# Nanobody edits against bacterial 5-hydroxyisourate hydrolase

Target, bacterial 5-hydroxyisourate hydrolase: MKTKNFFIVLMLAIASVSFAQEAKYQLSSHILDITKGEPAPNVKISLSKQDLKGKWTLIDEKITDANGRIPDFLKETKEGNHNGIYKLTYFTEPYFTKLNQTSFYPFIEVVFEIKDGKHYHVPITLSAFGYATYRGN

Starting nanobody, numbered sequentially along the chain: EVQLVESGGGLVQAGGSLRLSCAASGSISNVYLVGWYRQAPGKQRVVVASIYSDGRTEYSNSVKGRFTISRDNAKNTVYLQMNSLKPEDTAVYYCWLYYGSGRQYWGQGTQVTVSS

Computed backbone of the complex, before any changes:
């Protein structure tokens, strides 16, 4: 029976029905201010990809929304894959400056590898003197 | 959607103990971070204790050594053991789950009042 095909089609159909947009993206991120238990909006995040010589090339740069999210890194196309080594740079210092706080971190970098066509979610939890990251869903 | 229901709050004299429980309506096995926050009257809500999926815990300085957070994934329940309570611990305590995707859920809160 077509259970796997139904699941794949259902996942795509659910995504399609829930969208005003038809585009899909392979990478998302989120920032949680763990001290307050609130998202961190208006934070710039850049995405870079590493080439074969180890050099970083900027791919994209976006700002977290009111829910602390960037859902739309690495737009999927019909023409290949996004496999490679990537770096997200979270420019968190201005966020803390607006809160009249001094952060230990001028920015935070998270390096990870994409090896398949699955969706990647790479969030951080954040305070002025600590952060953590985890591959989410 | 996950619903969280706190219990175990109440009135206690300084030096006493309380154990807060937070029952989740769904599985918490894959929850990345669980926390207890509190909000005293007229103040911002702040983290008190958190526990990660790998068991690592973090505590605010004001409660370190007195409070212990734990989670029981089989019962979908989160706990906060509060010992050596002080009047400044008086607040509404909120349970919180964070899935790492940005999805999070808050309980309705339970009042803890510590009398001198």

Structures and binding changes are computed, not measured, and reflect how a structure prediction model judges each mutant's interface.

## Mutant 1: L33I, S101D, G102T

Binder L33, in CDR1, rests against target I34. In CDR3, S101 grazes target H30, R69, H121 and N137, and binder G102 grazes target H30 and H121.

Per the model, these edits probably boost affinity, and the mutant becomes the baseline. Binder I33 still meets target I34, binder D101 stays peripheral, and binder T102 now lies against target N67 and R69. Threonine offers a contact surface that glycine lacks, which may help, but no edit is isolated.

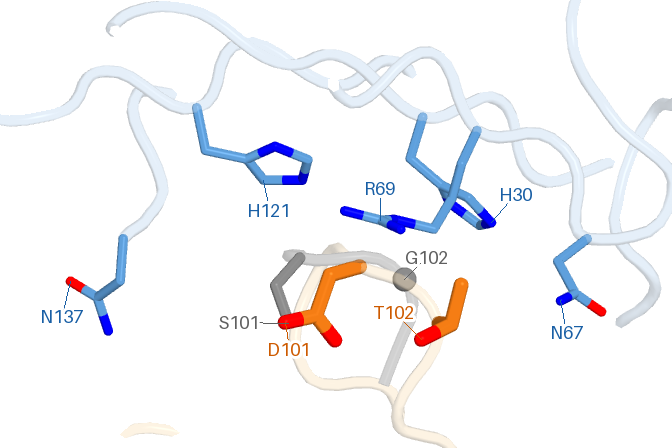
S101D and G102T, with old side chains in gray, new ones in orange, and target H30, N67, R69, H121 and N137 in blue. Each close-up shows one of several predicted models, with close polar atoms joined by dashes; the discussion ignores those that don't recur across predictions.

## Mutant 2: I33S, Y98S, D101Q

Binder I33 contacts target I34. In CDR3, Y98 hydrogen-bonds to target H30 and leans on both it and L32, while binder D101 brushes target H30 and H121.

With these edits, the binder likely ranks far below the baseline in predicted binding, and they are dropped. The model cannot place it reliably. Two small polar serines plausibly remove too much nonpolar surface, though D101Q may contribute.

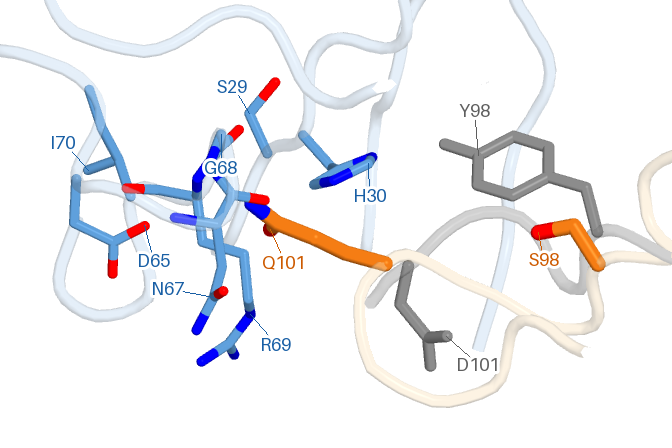
D101Q and Y98S, with target residues including H30, N67 and R69.

## Mutant 3: Y32N, Y98I, Y99K

Binder Y32, in CDR1, sits against target Y134, which binder Y99 only skims. Binder Y98 engages target H30 and L32.

Carrying these edits, the binder is about unchanged in predicted binding, so the baseline stays. Binder N32 still meets target Y134, but I98 loses the hydrogen bond and only grazes target L32, and binder K99 has no steady partner. Binder I33 shifts from target I34 to Y134, while binder V47 and Y52 pick up target I34 and T125, respectively. This rearrangement may offset the lost contacts.

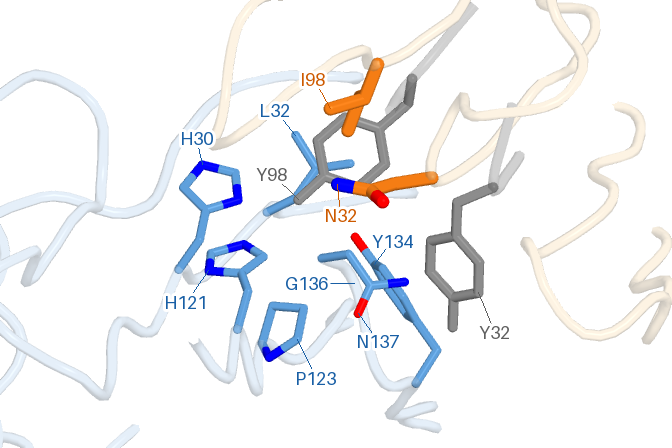
Y32N and Y98I, with target residues including H30, L32 and Y134.

## Mutant 4: G100D, D101S, T102G

In CDR3, the backbone of G100 hydrogen-bonds to target H121 and Y134. Binder D101 skims target H30 and H121, and binder T102 contacts target N67 and R69.

The model suggests that these edits probably leave affinity about where it was, and they are not kept. Binder D100 contacts and hydrogen-bonds to target N137, while binder S101 and G102 only brush target R69. Either the new bond compensates for the losses, or positions 101 and 102 contribute little here.

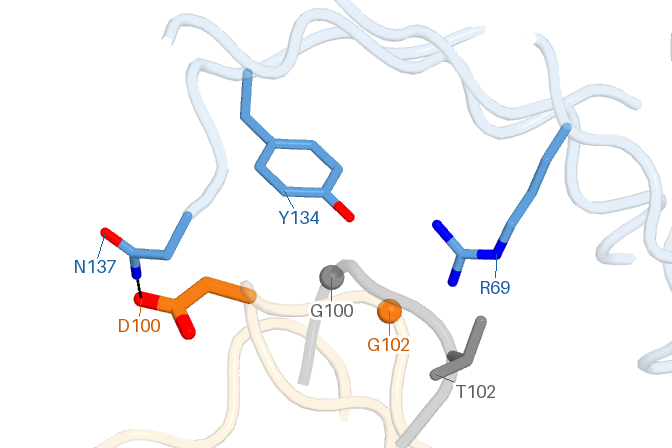
G100D and T102G, with target R69, Y134 and N137.

## Mutant 5: Y32W

Binder Y32 has target Y134 as its partner.

With Y32W, the binder is predicted to rank far above the baseline, and the edit is carried forward. The tryptophan spreads across target strand residues P123, T125, A132 and T133 while keeping Y134. Binder Y37 and W96 also gain contact with target I34. The larger indole ring probably covers a patch of proline, alanine and threonine carbon surface that tyrosine leaves exposed.

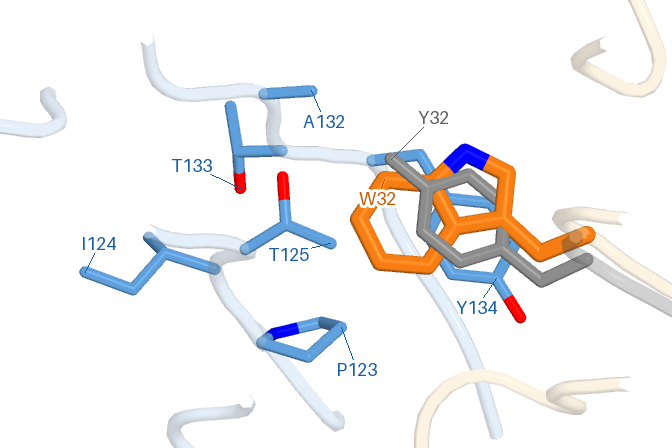
Y32W, with target P123, I124, T125, A132, T133 and Y134.

## Mutant 6: S53I

Binder S53, in CDR2, makes no consistent contact with the target.

Carrying S53I, the binder is greatly impaired in predicted binding, and the baseline stands. The isoleucine finds no partner either, and the backbone of binder Y99 loses a hydrogen bond to target Y134. A bulky branched residue may disturb the neighboring loops in this background, but the contacts do not explain so large a loss.

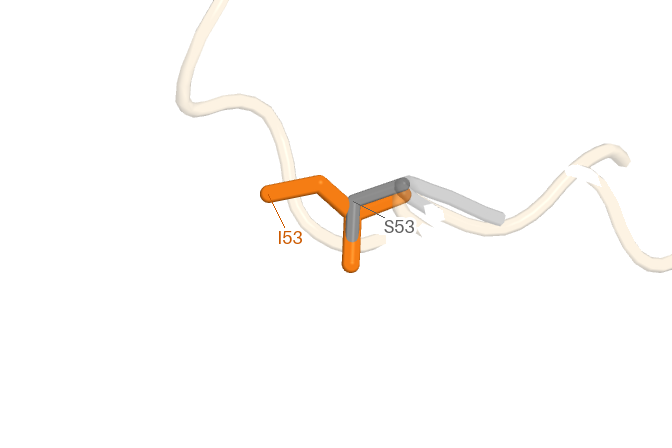
S53I, with no target residue close enough to draw.

## Mutant 7: R56S

Binder R56, also in CDR2, makes only glancing contact with target A132.

Per the model, R56S probably lowers affinity sharply, so arginine stays. No dependable binding geometry emerges. The faint original contact does not account for this; arginine might instead support the loop's shape or supply useful charge.

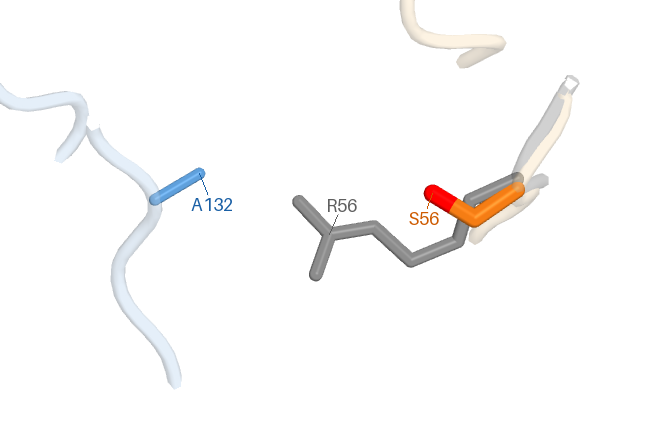
R56S, with target A132.

## Mutant 8: Y52D, D101E, T102S

In CDR2, Y52 lies against target A132. Binder D101 brushes target H30 and H121, and binder T102 rests on target R69.

With these edits, the binder likely falls far below the baseline in modelled binding, and none is kept. Its position on the target becomes uncertain. Placing a charged aspartate beside the methyl group of target A132 could be costly, but that cannot be separated from the CDR3 edits.

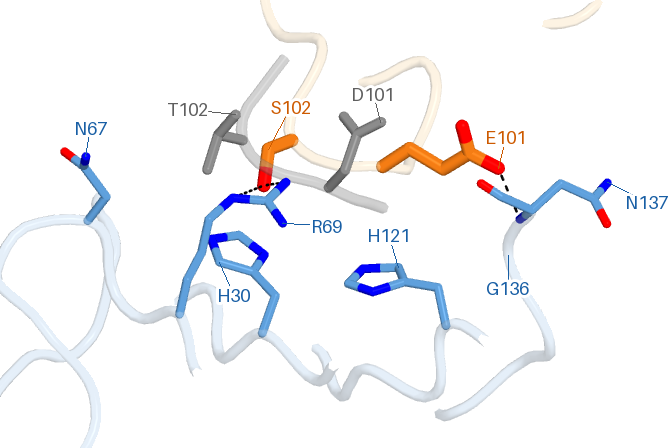
D101E and T102S, with target residues including H30, N67, R69 and H121.

## Mutant 9: N30S, Y52Q, S53I

Binder N30, in CDR1, and S53 have no steady target partners. Binder Y52 contacts target A132.

Carrying these edits, the binder is improved in predicted binding and becomes the baseline. Binder I53 now reaches target Y134, binder Q52 only skims target A132, and binder S30 stays unengaged. Binder Y37 loses its nonpolar contact with target I34, and binder Y99 its backbone bond to target Y134.

Since S53I alone is harmful, its effect depends on context. Replacing the neighboring tyrosine with a slimmer glutamine may let the isoleucine settle against the target, although N30S could also matter.

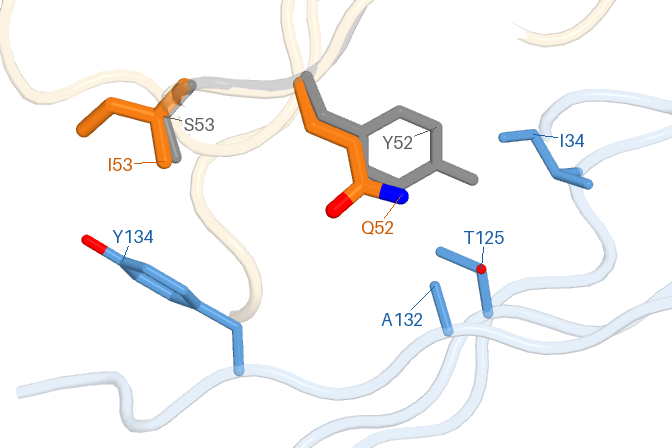
Y52Q and S53I, with target I34, T125, A132 and Y134.

## Mutant 10: W32Y, I53S, T102G

Binder W32 now covers target P123, I124, T125, A132, T133 and Y134. Binder I53 shares target Y134, and binder T102 meets target R69.

According to the model, these reversions probably cut affinity steeply, and they are discarded. Binder Y32 retains only target Y134, while binder S53 disengages and G102 nearly does. Binder W96 loses target I34, and binder G100 its bond to target H121. A new backbone bond from binder D101 to target R69 apparently cannot make up for the shrunken nonpolar interface.

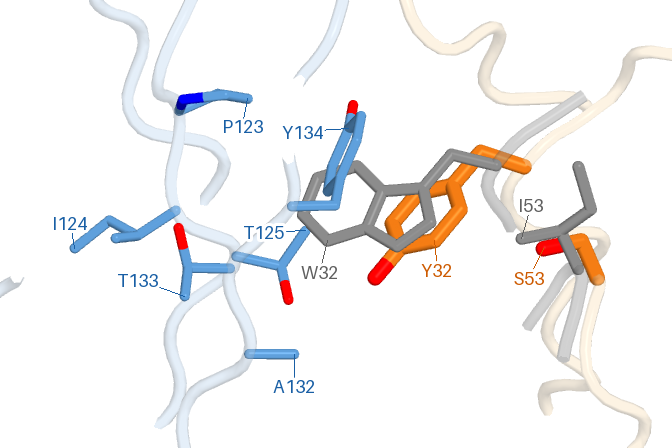
W32Y and I53S, with target P123, I124, T125, A132, T133 and Y134.

## Mutant 11: I33Y, Y98M, D101E

Binder I33 sits against target I34. Binder Y98 hydrogen-bonds to target H30 and lies across H30, L32 and T125, while binder D101 skims target H30 and H121.

With these edits, the binder is expected to rank far below the baseline, which is retained. The model finds no convincing complex. Tyrosine may crowd position 33, and methionine cannot reproduce the hydroxyl bond at 98, but neither explanation is tested separately.

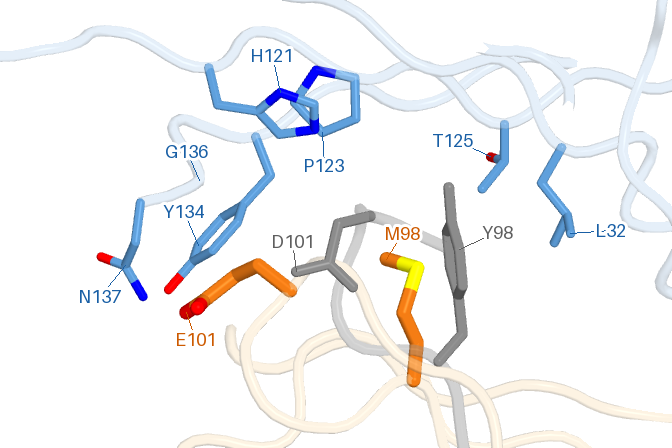
Y98M and D101E, with target residues including L32, H121 and T125.

## Mutant 12: I33E

Binder I33 makes an aliphatic contact with I34 in a target loop.

Carrying I33E, the binder is severely impaired in computed binding, so isoleucine stays. The mutant cannot be positioned with confidence. Burying a carboxylate against target I34 would strip away its water without offering a polar partner, a likely reason for the loss.

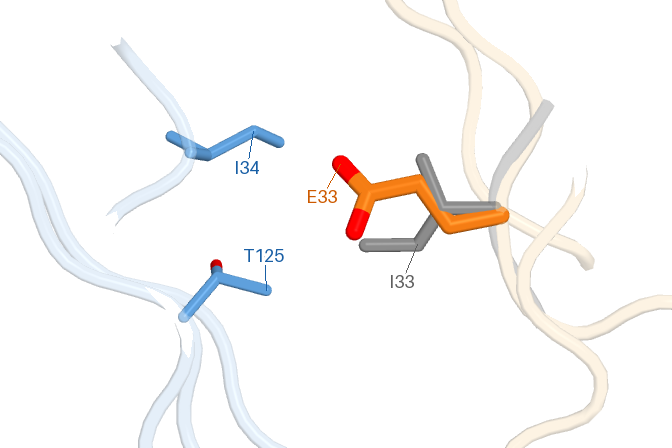
I33E, with target I34 and T125.

## Mutant 13: W32I, Y98Q, G100R

Binder W32 spans the target patch around P123 and Y134, and binder Y98 engages target H30, L32 and T125. The backbone of binder G100 bonds to target H121.

Per the model, these edits probably lower affinity greatly, and they are dropped. No trustworthy contacts can be read. Removing both aromatic rings plausibly weakens the interface, and arginine may be hard to accommodate in place of glycine.

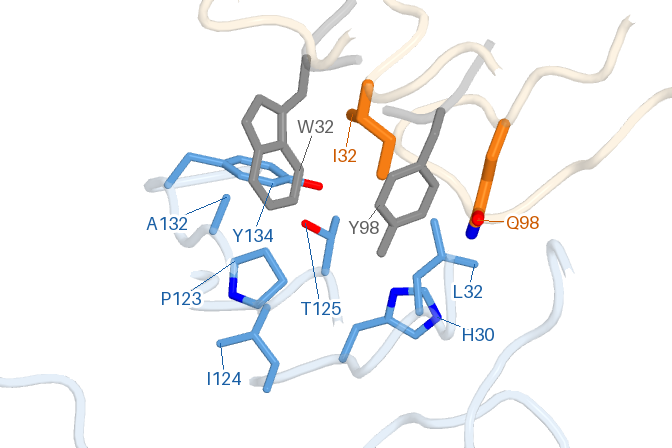
W32I and Y98Q, with target residues including H30, L32, P123 and Y134.

## Mutant 14: Y98F, G100F, T102A

All three edits fall in CDR3, where Y98 and G100 hydrogen-bond to target H30 and H121, respectively, and binder T102 leans on target R69.

With these edits, the binder likely ranks far lower in predicted binding, and the baseline holds. The bound arrangement is unresolved. Phenylalanine keeps the ring at 98 but lacks the hydroxyl. Mutant 3 tolerates losing that hydrogen bond, so bulk at 100 or the alanine at 102 may share the blame.

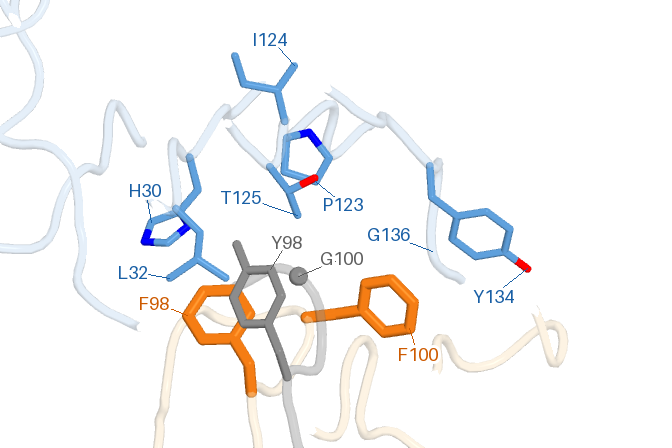
Y98F and G100F, with target residues including H30, L32, T125 and Y134.

## Mutant 15: S50D, Y98A, G100Y

In CDR2, S50 lightly brushes target I34. Binder Y98 contacts target H30, L32 and T125, and binder G100 bonds to target H121.

Carrying these edits, the binder is heavily impaired in modelled binding, and none goes forward. The model settles on no reliable placement. Possible causes include a charge near target I34, a gap left by alanine, and crowding at binder position 100.

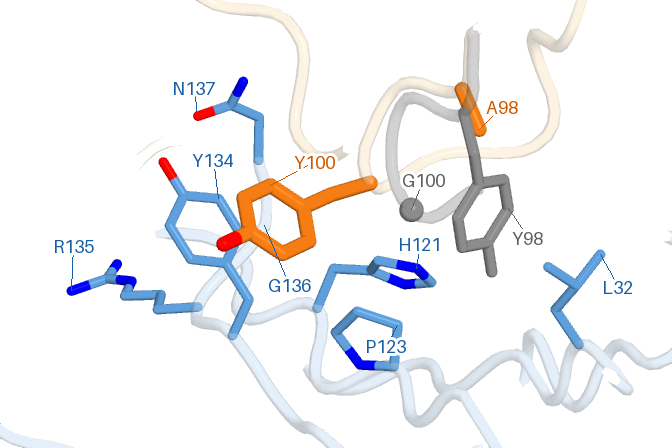
G100Y and Y98A, with target residues including L32, H121, P123 and Y134.

## Mutant 16: I33V, D101T, T102G

Binder I33 and T102 rest against target I34 and R69, respectively. Binder D101 grazes target H30 and H121.

The model indicates that these edits probably reduce affinity sharply, so the baseline remains. The complex is too uncertain to interpret. Valine and glycine both trim contacting side chains, which may matter in combination. T102G also appears in the neutral mutant 4, so it is not harmful in every setting.

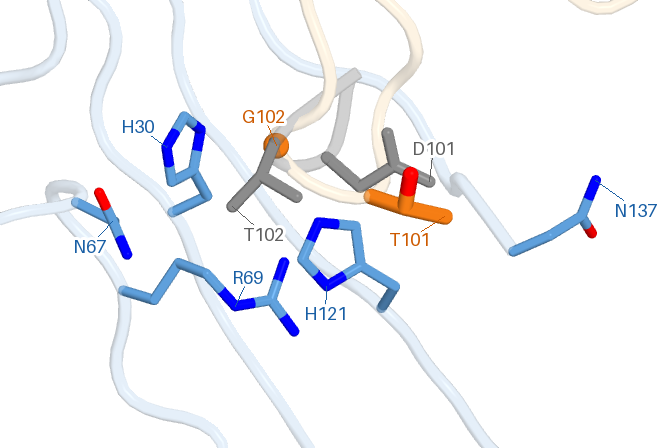
D101T and T102G, with target H30, N67, R69, H121 and N137.

## Mutant 17: I53L

Binder I53 lies against target Y134.

With I53L, the binder likely ranks alongside the baseline in predicted binding, and isoleucine is retained. Leucine makes the same contact. In this background, the position seems to accept either branching pattern in a nonpolar side chain of this size.

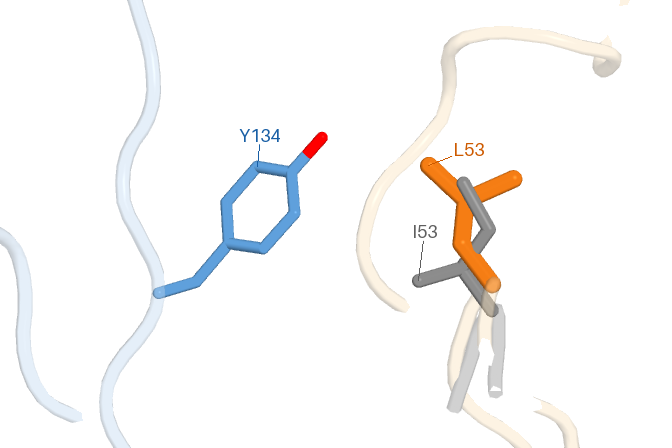
I53L, with target Y134.

## Mutant 18: W32Y

Binder W32 covers target P123, I124, T125, A132, T133 and Y134.

Carrying W32Y, the binder is greatly impaired in predicted binding, so tryptophan stays. Tyrosine keeps only target Y134. Binder I53 loses its contact with that residue, although the backbone of binder G100 gains a hydrogen bond to it. This single reversal mirrors mutant 5 and supports the inference that the indole's broad coverage is what matters.

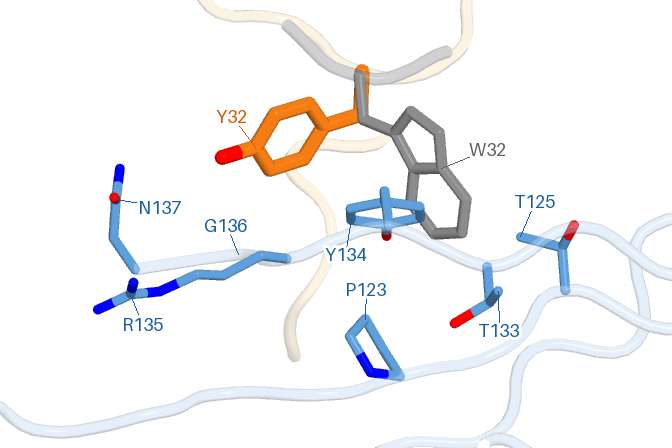
W32Y, with target residues including P123, T125, T133 and Y134.

## Final design: N30S, Y32W, L33I, Y52Q, S53I, S101D, G102T

The best design is mutant 9, which inherits the edits of mutants 1 and 5. It is predicted to bind far better than the start, and its interface is modelled with confidence.

Final sequence: EVQLVESGGGLVQAGGSLRLSCAASGSISSVWIVGWYRQAPGKQRVVVASIQIDGRTEYSNSVKGRFTISRDNAKNTVYLQMNSLKPEDTAVYYCWLYYGDTRQYWGQGTQVTVSS

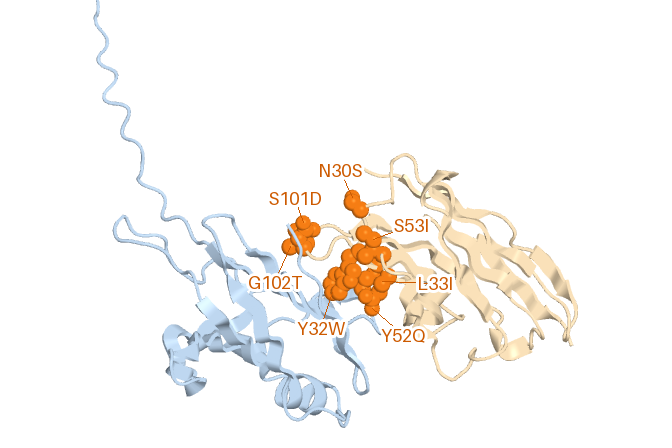
The whole final complex, with the target in pale blue, the binder in pale orange and side chains that differ from the start as orange spheres.

## What the predictions favor

The clearest preference is for tryptophan at binder position 32, spanning target P123 to T125 and A132 to Y134. Beside it, the predictions favor an aliphatic residue at 33, with isoleucine meeting target I34. Isoleucine or leucine at binder position 53 suits target Y134, but only has support alongside binder S30 and Q52.

In CDR3, the favored design uses Y98 to hydrogen-bond to target H30 and cover L32 and T125. The backbone of binder G100 bonds to target H121, and binder T102 meets target R69. These CDR3 preferences are less certain because they come from combined edits, some of them tolerated.

Unedited residues complete the modelled interface. Binder W96 and Q104 contact target L32, and W96 also reaches target I34. Framework Y37, V47 and W106 hold the target loop from I34 to G37, with the first two hydrogen-bonding to its backbone.

The predictions disfavor shrinking binder W32, placing glutamate at 33, replacing R56 with serine, and introducing I53 while N30 and Y52 remain. More tentatively, they argue against bulky residues at 100 combined with the loss of Y98.